User: The target is a BON domain-containing protein from an unclassified Nakamurella. What chemical problem does its surface pose for a 93-residue minibinder?

Target: MTQVAKTSDTDLKNAVVIELSWLPSIDSSHIGVTADDGAITLTGQVHSYPEKVAAGKAALRVKGVHALAQEISVHTKWTTRTDTDIAREAGEALERAVNVPDTIKATVAARVITLTGEATWHYQSTAAAWAVHTIKGVVGVHDRVQIRSGAVLANVKASIQAALVRNARFEGDYITVMTDSGGGITLEGVVRSPGERHQAELVAWSAPGITSITNNLTIQY

Starting binder: MSIVEREIIFVIPRSKLKKKYKNPSAKLMEIIIDFLKNEKDVRISDPSEPIFYVDDDDDDDDDDRAYFEFTVKSDLSRSEIQSYISKLAKLLR

Backbone model:
């Protein structure tokens, strides 16, 4: 019998307020919290964009929070920095960052960075957003990067499937290949020996762009 | 009433995603888009493409969370948007 979510918008709100107060890098005294059935809204103001990000993450860690609407305003103390200053630093940060392809670009208006362009994998757009979020004077980062992994993933999946079908070792086996937008591959199905299971994984690793493999093949002699 | 741009983030158990869907990120994106399409729309517009991630504190043990994030523009009041996202969060779980 559970009443936590239903009896307790007040308890959820208070838990979030407490969690925010644990963040010594944030002055949470100007952050407002409201709760409605697992949905939290954060309002008010902070002095930097990293503080806004940290406040949102803190709220999301609280048990019972199922959704967040982030409305905190960033009132930066770097008031003399212009959109041109921010854009220059953003371009330099993207160029230096690991895992950020040169197809991602930044534009700036009203101190908000907008990331555009294309990336194959989600982690590349995440890396871009992280690279620019601490730039002084920034009040927001909007990720508008298009993830174009569909055709790449379809080609990778088809390539692995074809290689498995061509290989006489797997004749009569049933192996399903599944992909995700992060470059991960999952193998499922049934093979006839530990050697077949291992060989299937080696075939999957031969595909370009793979970041991880989950081998869920079972062995049925 | 003015148009407000809001960043919306949903917390979803990873174990339920894996068990329920073969390609969870694509399916959840489809659910969000269908939900937004069915609303009387003039009140919510310009949703960004949702971002799925599992970035976390990492040392987890039982930290079983996935996050879906997007921004929207709307003229809904704060309480209206809270109620709306609470309903969508239930649909996504």
């Amino acid at each position: 019998m559970t009443q936590v979510a239903k009896t307790s918008d007040t308890d959820l709100k208070n838990a979030v307020v407490i969690e925010l107060s644990w963040l010594p890098s944030i002055d949470s005294s100007h952050i407002g919290v409201t709760a409605d059935d697992g949905a939290i809204t954060l309002t008010g103001q902070v002095h930097s964009y990293p503080e806004k990000v940290a406040a949102g993450k803190a709220a999301l860690r609280v048990k019972g929070v199922h959704a967040l609407a982030q409305e905190i305003s960033v009132h930066t103390k770097w008031t003399t920095r212009t959109d041109t200053d921010i854009a220059r630093e953003a371009g330099e940060a993207l160029e230096r960052a690991v895992n950020v392809p040169d197809t991602i670009k930044a534009t700036v208006a009203a101190r908000v960075i907008t990331l555009t362009g294309e990336a194959t994998w989600h982690y590349q757009s995440t890396a871009a957003a992280w690279a620019v979020h601490t730039i002084k004077g920034v009040v927001g980062v909007h990720d508008r990067v298009q993830i174009r992994s569909g055709a790449v993933l379809a080609n990778v999946k088809a390539s692995i499937q074809a290689a498995l079908v061509r290989n006489a070792r797997f004749e009569g086996d049933y192996i399903t290949v599944m992909t995700d937008s992060g470059g991960g591959i999952t193998l499922e199905g049934v093979v006839r020996s530990p050697g077949e299971r291992h060989q299937a994984e080696l075939v999957a690793w031969s595909a370009p762009g793979i970041t991880s493999i989950t081998n869920n093949l079972t062995i049925q002699y | 009433m003015s148009i407000v741009e809001r960043e919306i983030i949903f917390v979803i158990p990873r174990s339920k995603l894996k068990k329920k869907y073969k390609n969870p990120s694509a399916k959840l994106m489809e659910i969000i888009i269908d939900f937004l399409k069915n609303e009387k729309d003039v009140r919510i517009s310009d949703p960004s493409e949702p971002i799925f991630y599992v970035d976390d504190d990492d040392d987890d043990d039982d930290d079983d969370r996935a996050y879906f994030e997007f921004t929207v523009k709307s003229d809904l009041s704060r309480s209206e948007i809270q109620s709306y996202i609470s309903k969508l969060a239930k649909l996504l779980r």

Advisor: The site mixes backbone groups that need hydrogen-bond partners, nonpolar patches and scattered charges, so a binder has to cover it without stranding polar atoms. The starting design lays its first strand along target residues H66 to Q70 and its third helix across the region from T34 to T43. All structures and binding changes here are computed, not measured.

User: I need a binder at least as good as the template, meaning the best design so far. Does E7D clear that bar?

Advisor: No, it is predicted to fall far short. Binder E7, in the first strand, makes a backbone hydrogen bond with target Q70, and with aspartate no reliable bound arrangement emerges. The charge is unchanged, so aspartate's weaker preference for strands may be responsible.

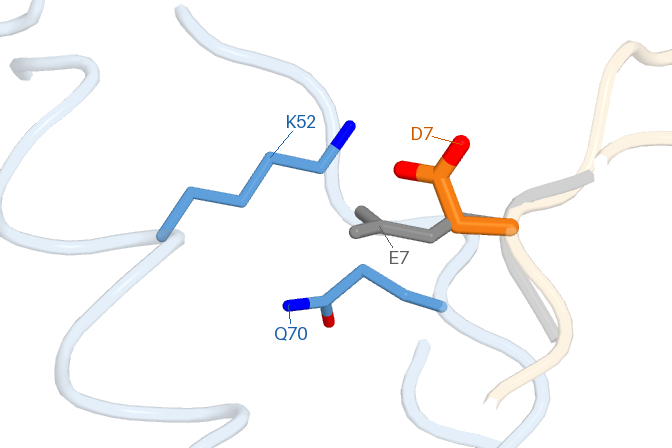
E7D near target K52 and Q70, with the old side chain gray, the new one orange and target residues blue. Here and below, any dashes link polar atoms that lie close in one sampled model; some don't hold up in repeat predictions, and the text doesn't count them.

User: Is R65M likely to hurt the interaction?

Advisor: Yes, severely, according to the prediction. Binder R65, in the fourth strand, hydrogen-bonds to the backbone of target L60 and R61 and rests against R61. Methionine's side chain cannot donate such bonds, which may explain why the variant finds no convincing placement.

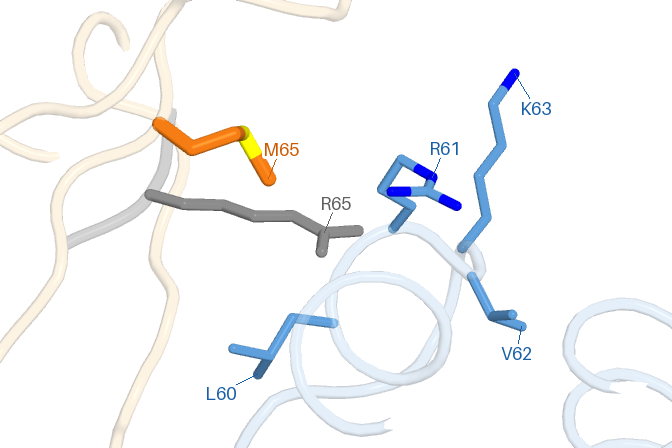
R65M beside target L60, R61, V62 and K63.

User: Would I8R hurt how this binder sticks?

Advisor: Yes, it is predicted to hurt badly. Binder I8 sits in the first strand against target A69, and with arginine the docking becomes uncertain. A long, charged side chain probably suits this small nonpolar spot poorly.

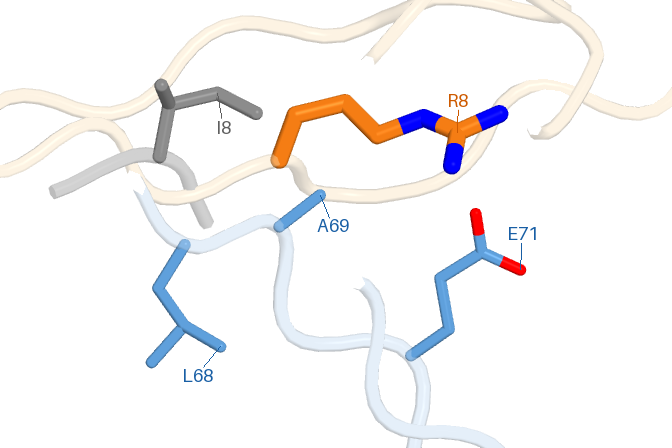
I8R laid onto the earlier design's pose, with target L68, A69 and E71.

User: If I drop K90D from the panel, do I miss a better binder?

Advisor: No, it is expected to bind about the same. Binder K90, on the third helix, forms a salt bridge with target D37, whereas aspartate puts like charges close together. Tolerance of that reversal suggests the pair contributes little, perhaps because water screens it.

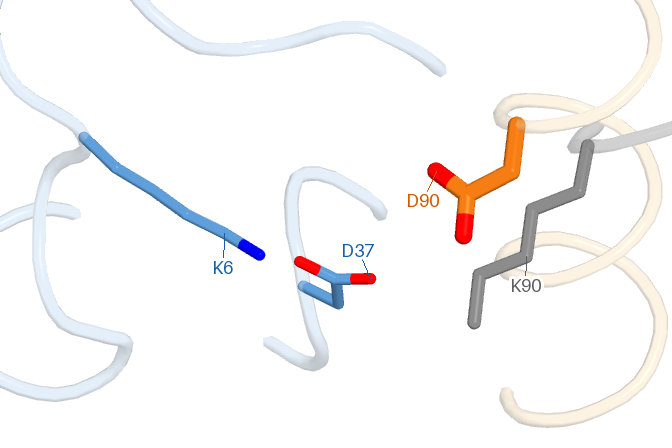
K90D with target K6 and D37.

User: Will the target be bound less tightly after Q82H?

Advisor: Yes, less tightly, as modelled. Binder Q82, on the third helix, hydrogen-bonds to target T34 and the backbone of T34 and A39, and touches D36. Histidine instead bonds to T41 and the D36 backbone while contacting A35, D36, A39 and I40. The new contacts bring no benefit, possibly because the rigid ring fits awkwardly.

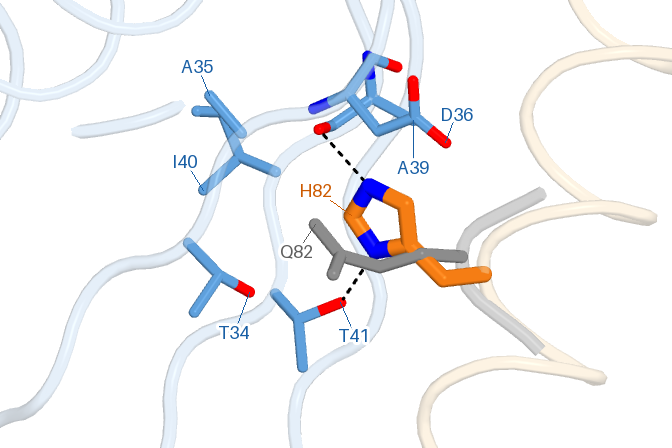
Q82H among target T34, A35, D36, A39, I40 and T41.

User: Does E49D at least equal the template?

Advisor: Yes, it is predicted to match it. Binder E49, in a loop, only grazes target Q146. The shorter aspartate forms a salt bridge with target R144, while binder R65 stops resting against target R61. These effects may cancel or simply be small, and the template keeps E49.

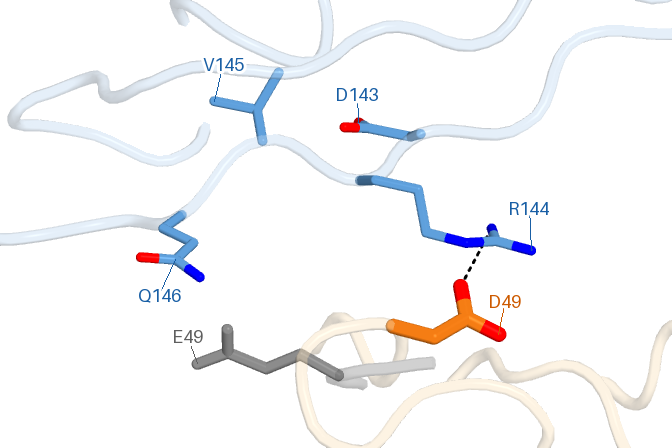
E49D near target D143, R144, V145 and Q146.

User: Should I expect F52Q to harm the interaction?

Advisor: Yes, it likely does. At this position in the binder's third strand, both phenylalanine and glutamine scarcely reach target H122, so direct contacts don't explain the decline. The binder shifts on the target, hinting that the aromatic ring helps support its shape.

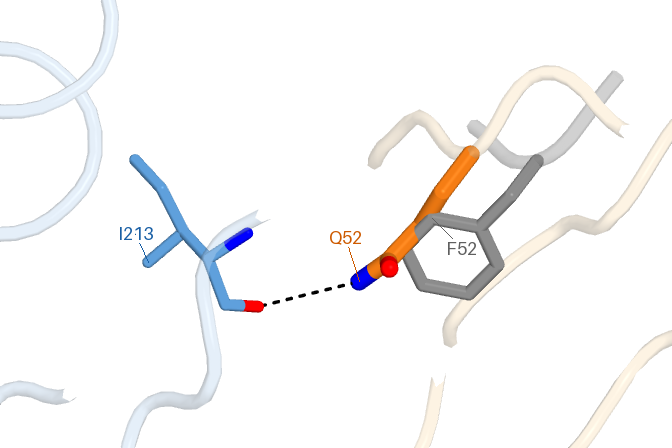
F52Q with target I213.

User: Would E49R weaken the binder's grip?

Advisor: No, it likely has no real effect. Where glutamate brushes target Q146, arginine lies against D143 and R144, forms a salt bridge with D143 and hydrogen-bonds to the V145 backbone. Binder S86 also gains contact with target D36. Either charge can find a partner from this loop, yet neither pairing yields a predicted gain.

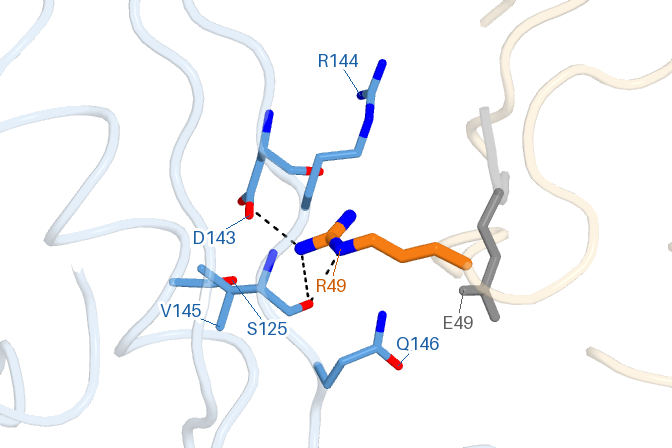
E49R with target S125, D143, R144, V145 and Q146.

User: Would leaving out R93Y mean missing a better binder?

Advisor: No, its predicted binding declines. The binder's last residue lies against target H66 as either arginine or tyrosine, but with tyrosine, binder A89 loses its own contact with H66. The ring may disturb the fit there. Elsewhere, binder D46 gains a salt bridge with target R144 and binder Y53 meets target H122, without rescuing the design.

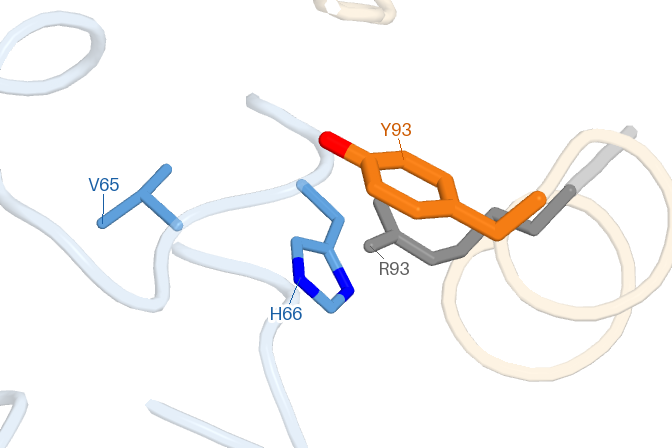
R93Y beside target V65 and H66.

User: Is the target held less tightly after I9M?

Advisor: Yes, far less tightly in the prediction. Binder I9 nestles against target L60 and L68 and pairs its backbone with L68. Methionine is also nonpolar, yet gives no dependable complex. Isoleucine's branched shape probably both favors the strand and fits between the leucines.

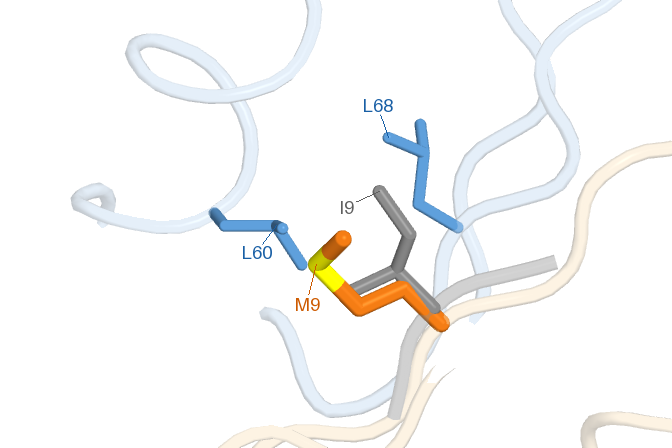
I9M with target L60 and L68.

User: Does V11S meet the template's standard?

Advisor: No, it is computed to fall well below it. Binder V11 continues the strand pairing through a backbone hydrogen bond with target H66 and also leans on that residue. With serine, the binder has no trustworthy position. Lost nonpolar bulk and a weaker strand preference are plausible causes.

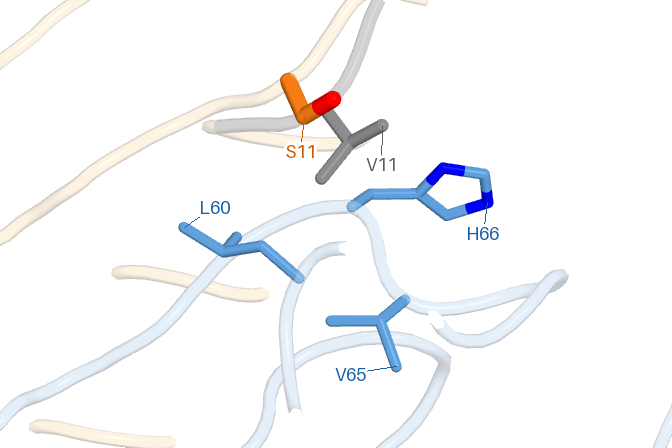
V11S near target L60, V65 and H66.

User: Is I51A likely to damage the interaction?

Advisor: No, it probably stays the same. Binder I51, in the third strand, rests on target H122, which alanine hardly reaches, while binder S86 picks up target D36. The H122 contact seems dispensable, but with no gain the starting design remains the template.

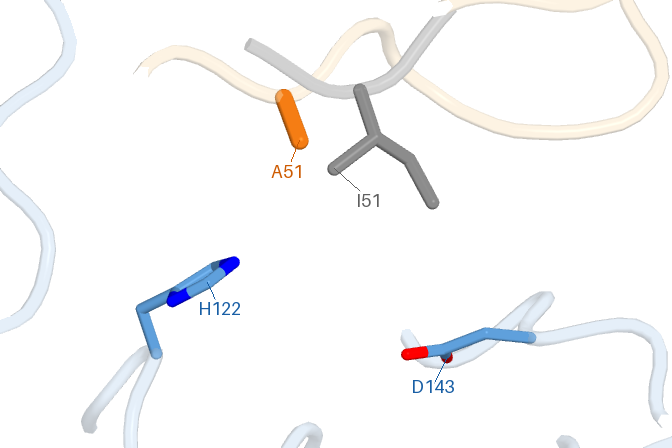
I51A with target H122 and D143.

User: Would F10L make the binder stick less well?

Advisor: No, it should help, and it becomes the template. Binder F10, in the first strand, lies against target A67, whereas leucine only skims H66 and A67. Salt bridges appear between binder E7 and target K52, and between binder D46 and target R144. A smaller side chain may let the binder settle better, though the D46 bridge also appears with R93Y and so is no guarantee of improvement.

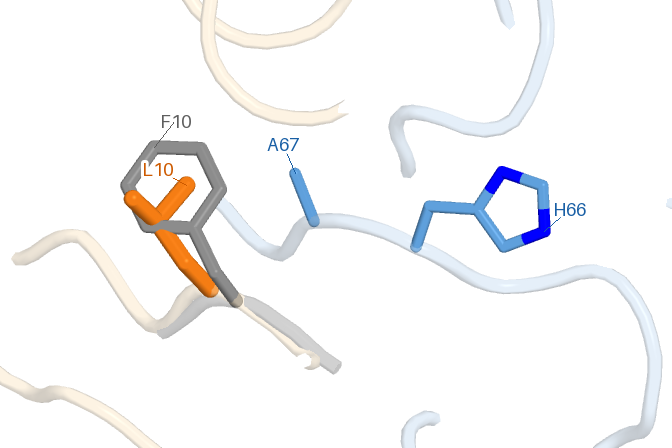
F10L beside target H66 and A67.

User: If I skip Q82T on this template, do I miss a better binder?

Advisor: Yes, keep it; it is predicted to bind better, and the template now carries F10L and Q82T. Threonine gives up glutamine's hydrogen bonds to target T34 and A39, retains the one this template has to T41, and fits against T34, A35, D36, A39 and I40.

The binder shifts, bringing its V4, Y53 and I85 against target E71, H122 and L68, respectively. Binder R65 loses its bond to target R61, Y67 leaves L60, and R78 no longer rests on E71. Histidine reaches much the same patch and fares worse, so threonine's compactness may be what lets the helix seat well.

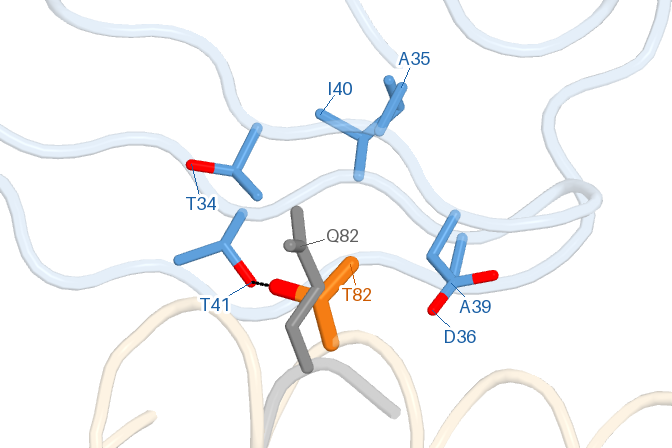
Q82T among target T34, A35, D36, A39, I40 and T41.

User: Will E49K loosen the hold on the target?

Advisor: Yes, the modelled hold is looser. Binder E49 has no consistent target contact in this template, and lysine only brushes target R144. The binder moves, its V4 losing target E71 and its T82 losing T34 and A35. Charge alone is a doubtful explanation, since arginine is tolerated here in the starting design. The lost packing may matter more.

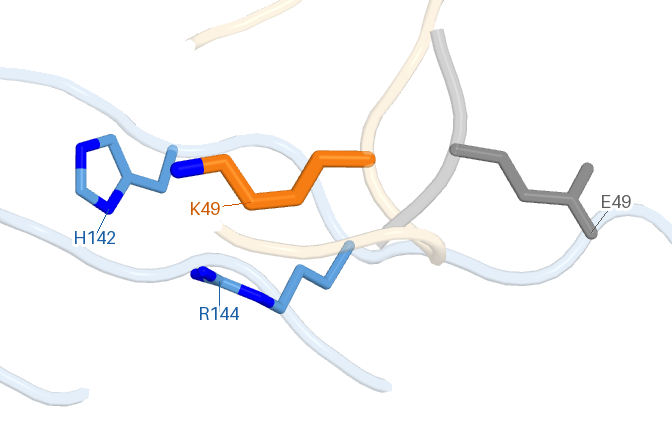
E49K near target H142 and R144, with the old binder laid onto the new pose.

User: Which design is best overall, and what does this target want?

Advisor: The best combines F10L and Q82T. Its predicted binding is far better than the start's, with a confidently modelled interface.

Final binder: MSIVEREIILVIPRSKLKKKYKNPSAKLMEIIIDFLKNEKDVRISDPSEPIFYVDDDDDDDDDDRAYFEFTVKSDLSRSEITSYISKLAKLLR

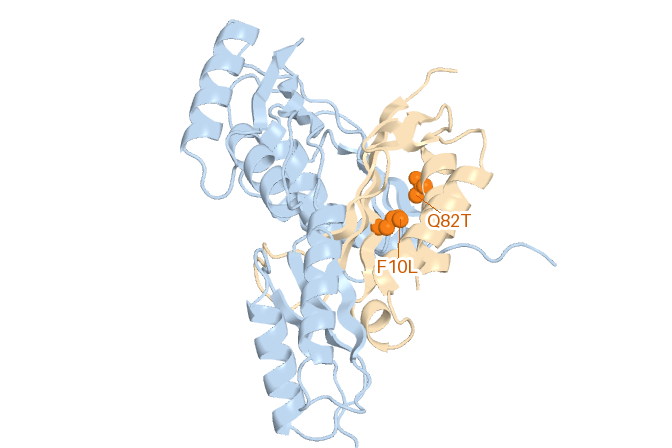
The whole final complex, with the target pale blue, the binder pale orange and side chains that differ from the start as orange spheres.

Above all, the predictions favor an intact first strand paired with target H66 to Q70. That means glutamate over aspartate at binder position 7, branched nonpolar residues at 8, 9 and 11, and leucine over phenylalanine at 10. They also favor binder R65 bonding to the target backbone at L60, and a compact threonine at 82 against target T34 to T41. Phenylalanine at 52 and arginine at 93 fare better than the replacements tried.

The predictions disfavor charge at binder position 8, methionine at 9 or 65, serine at 11, histidine at 82 and, in the final design, lysine at 49. Positions 51 and 90 look tolerant, and adding salt bridges from 49 brings no expected benefit.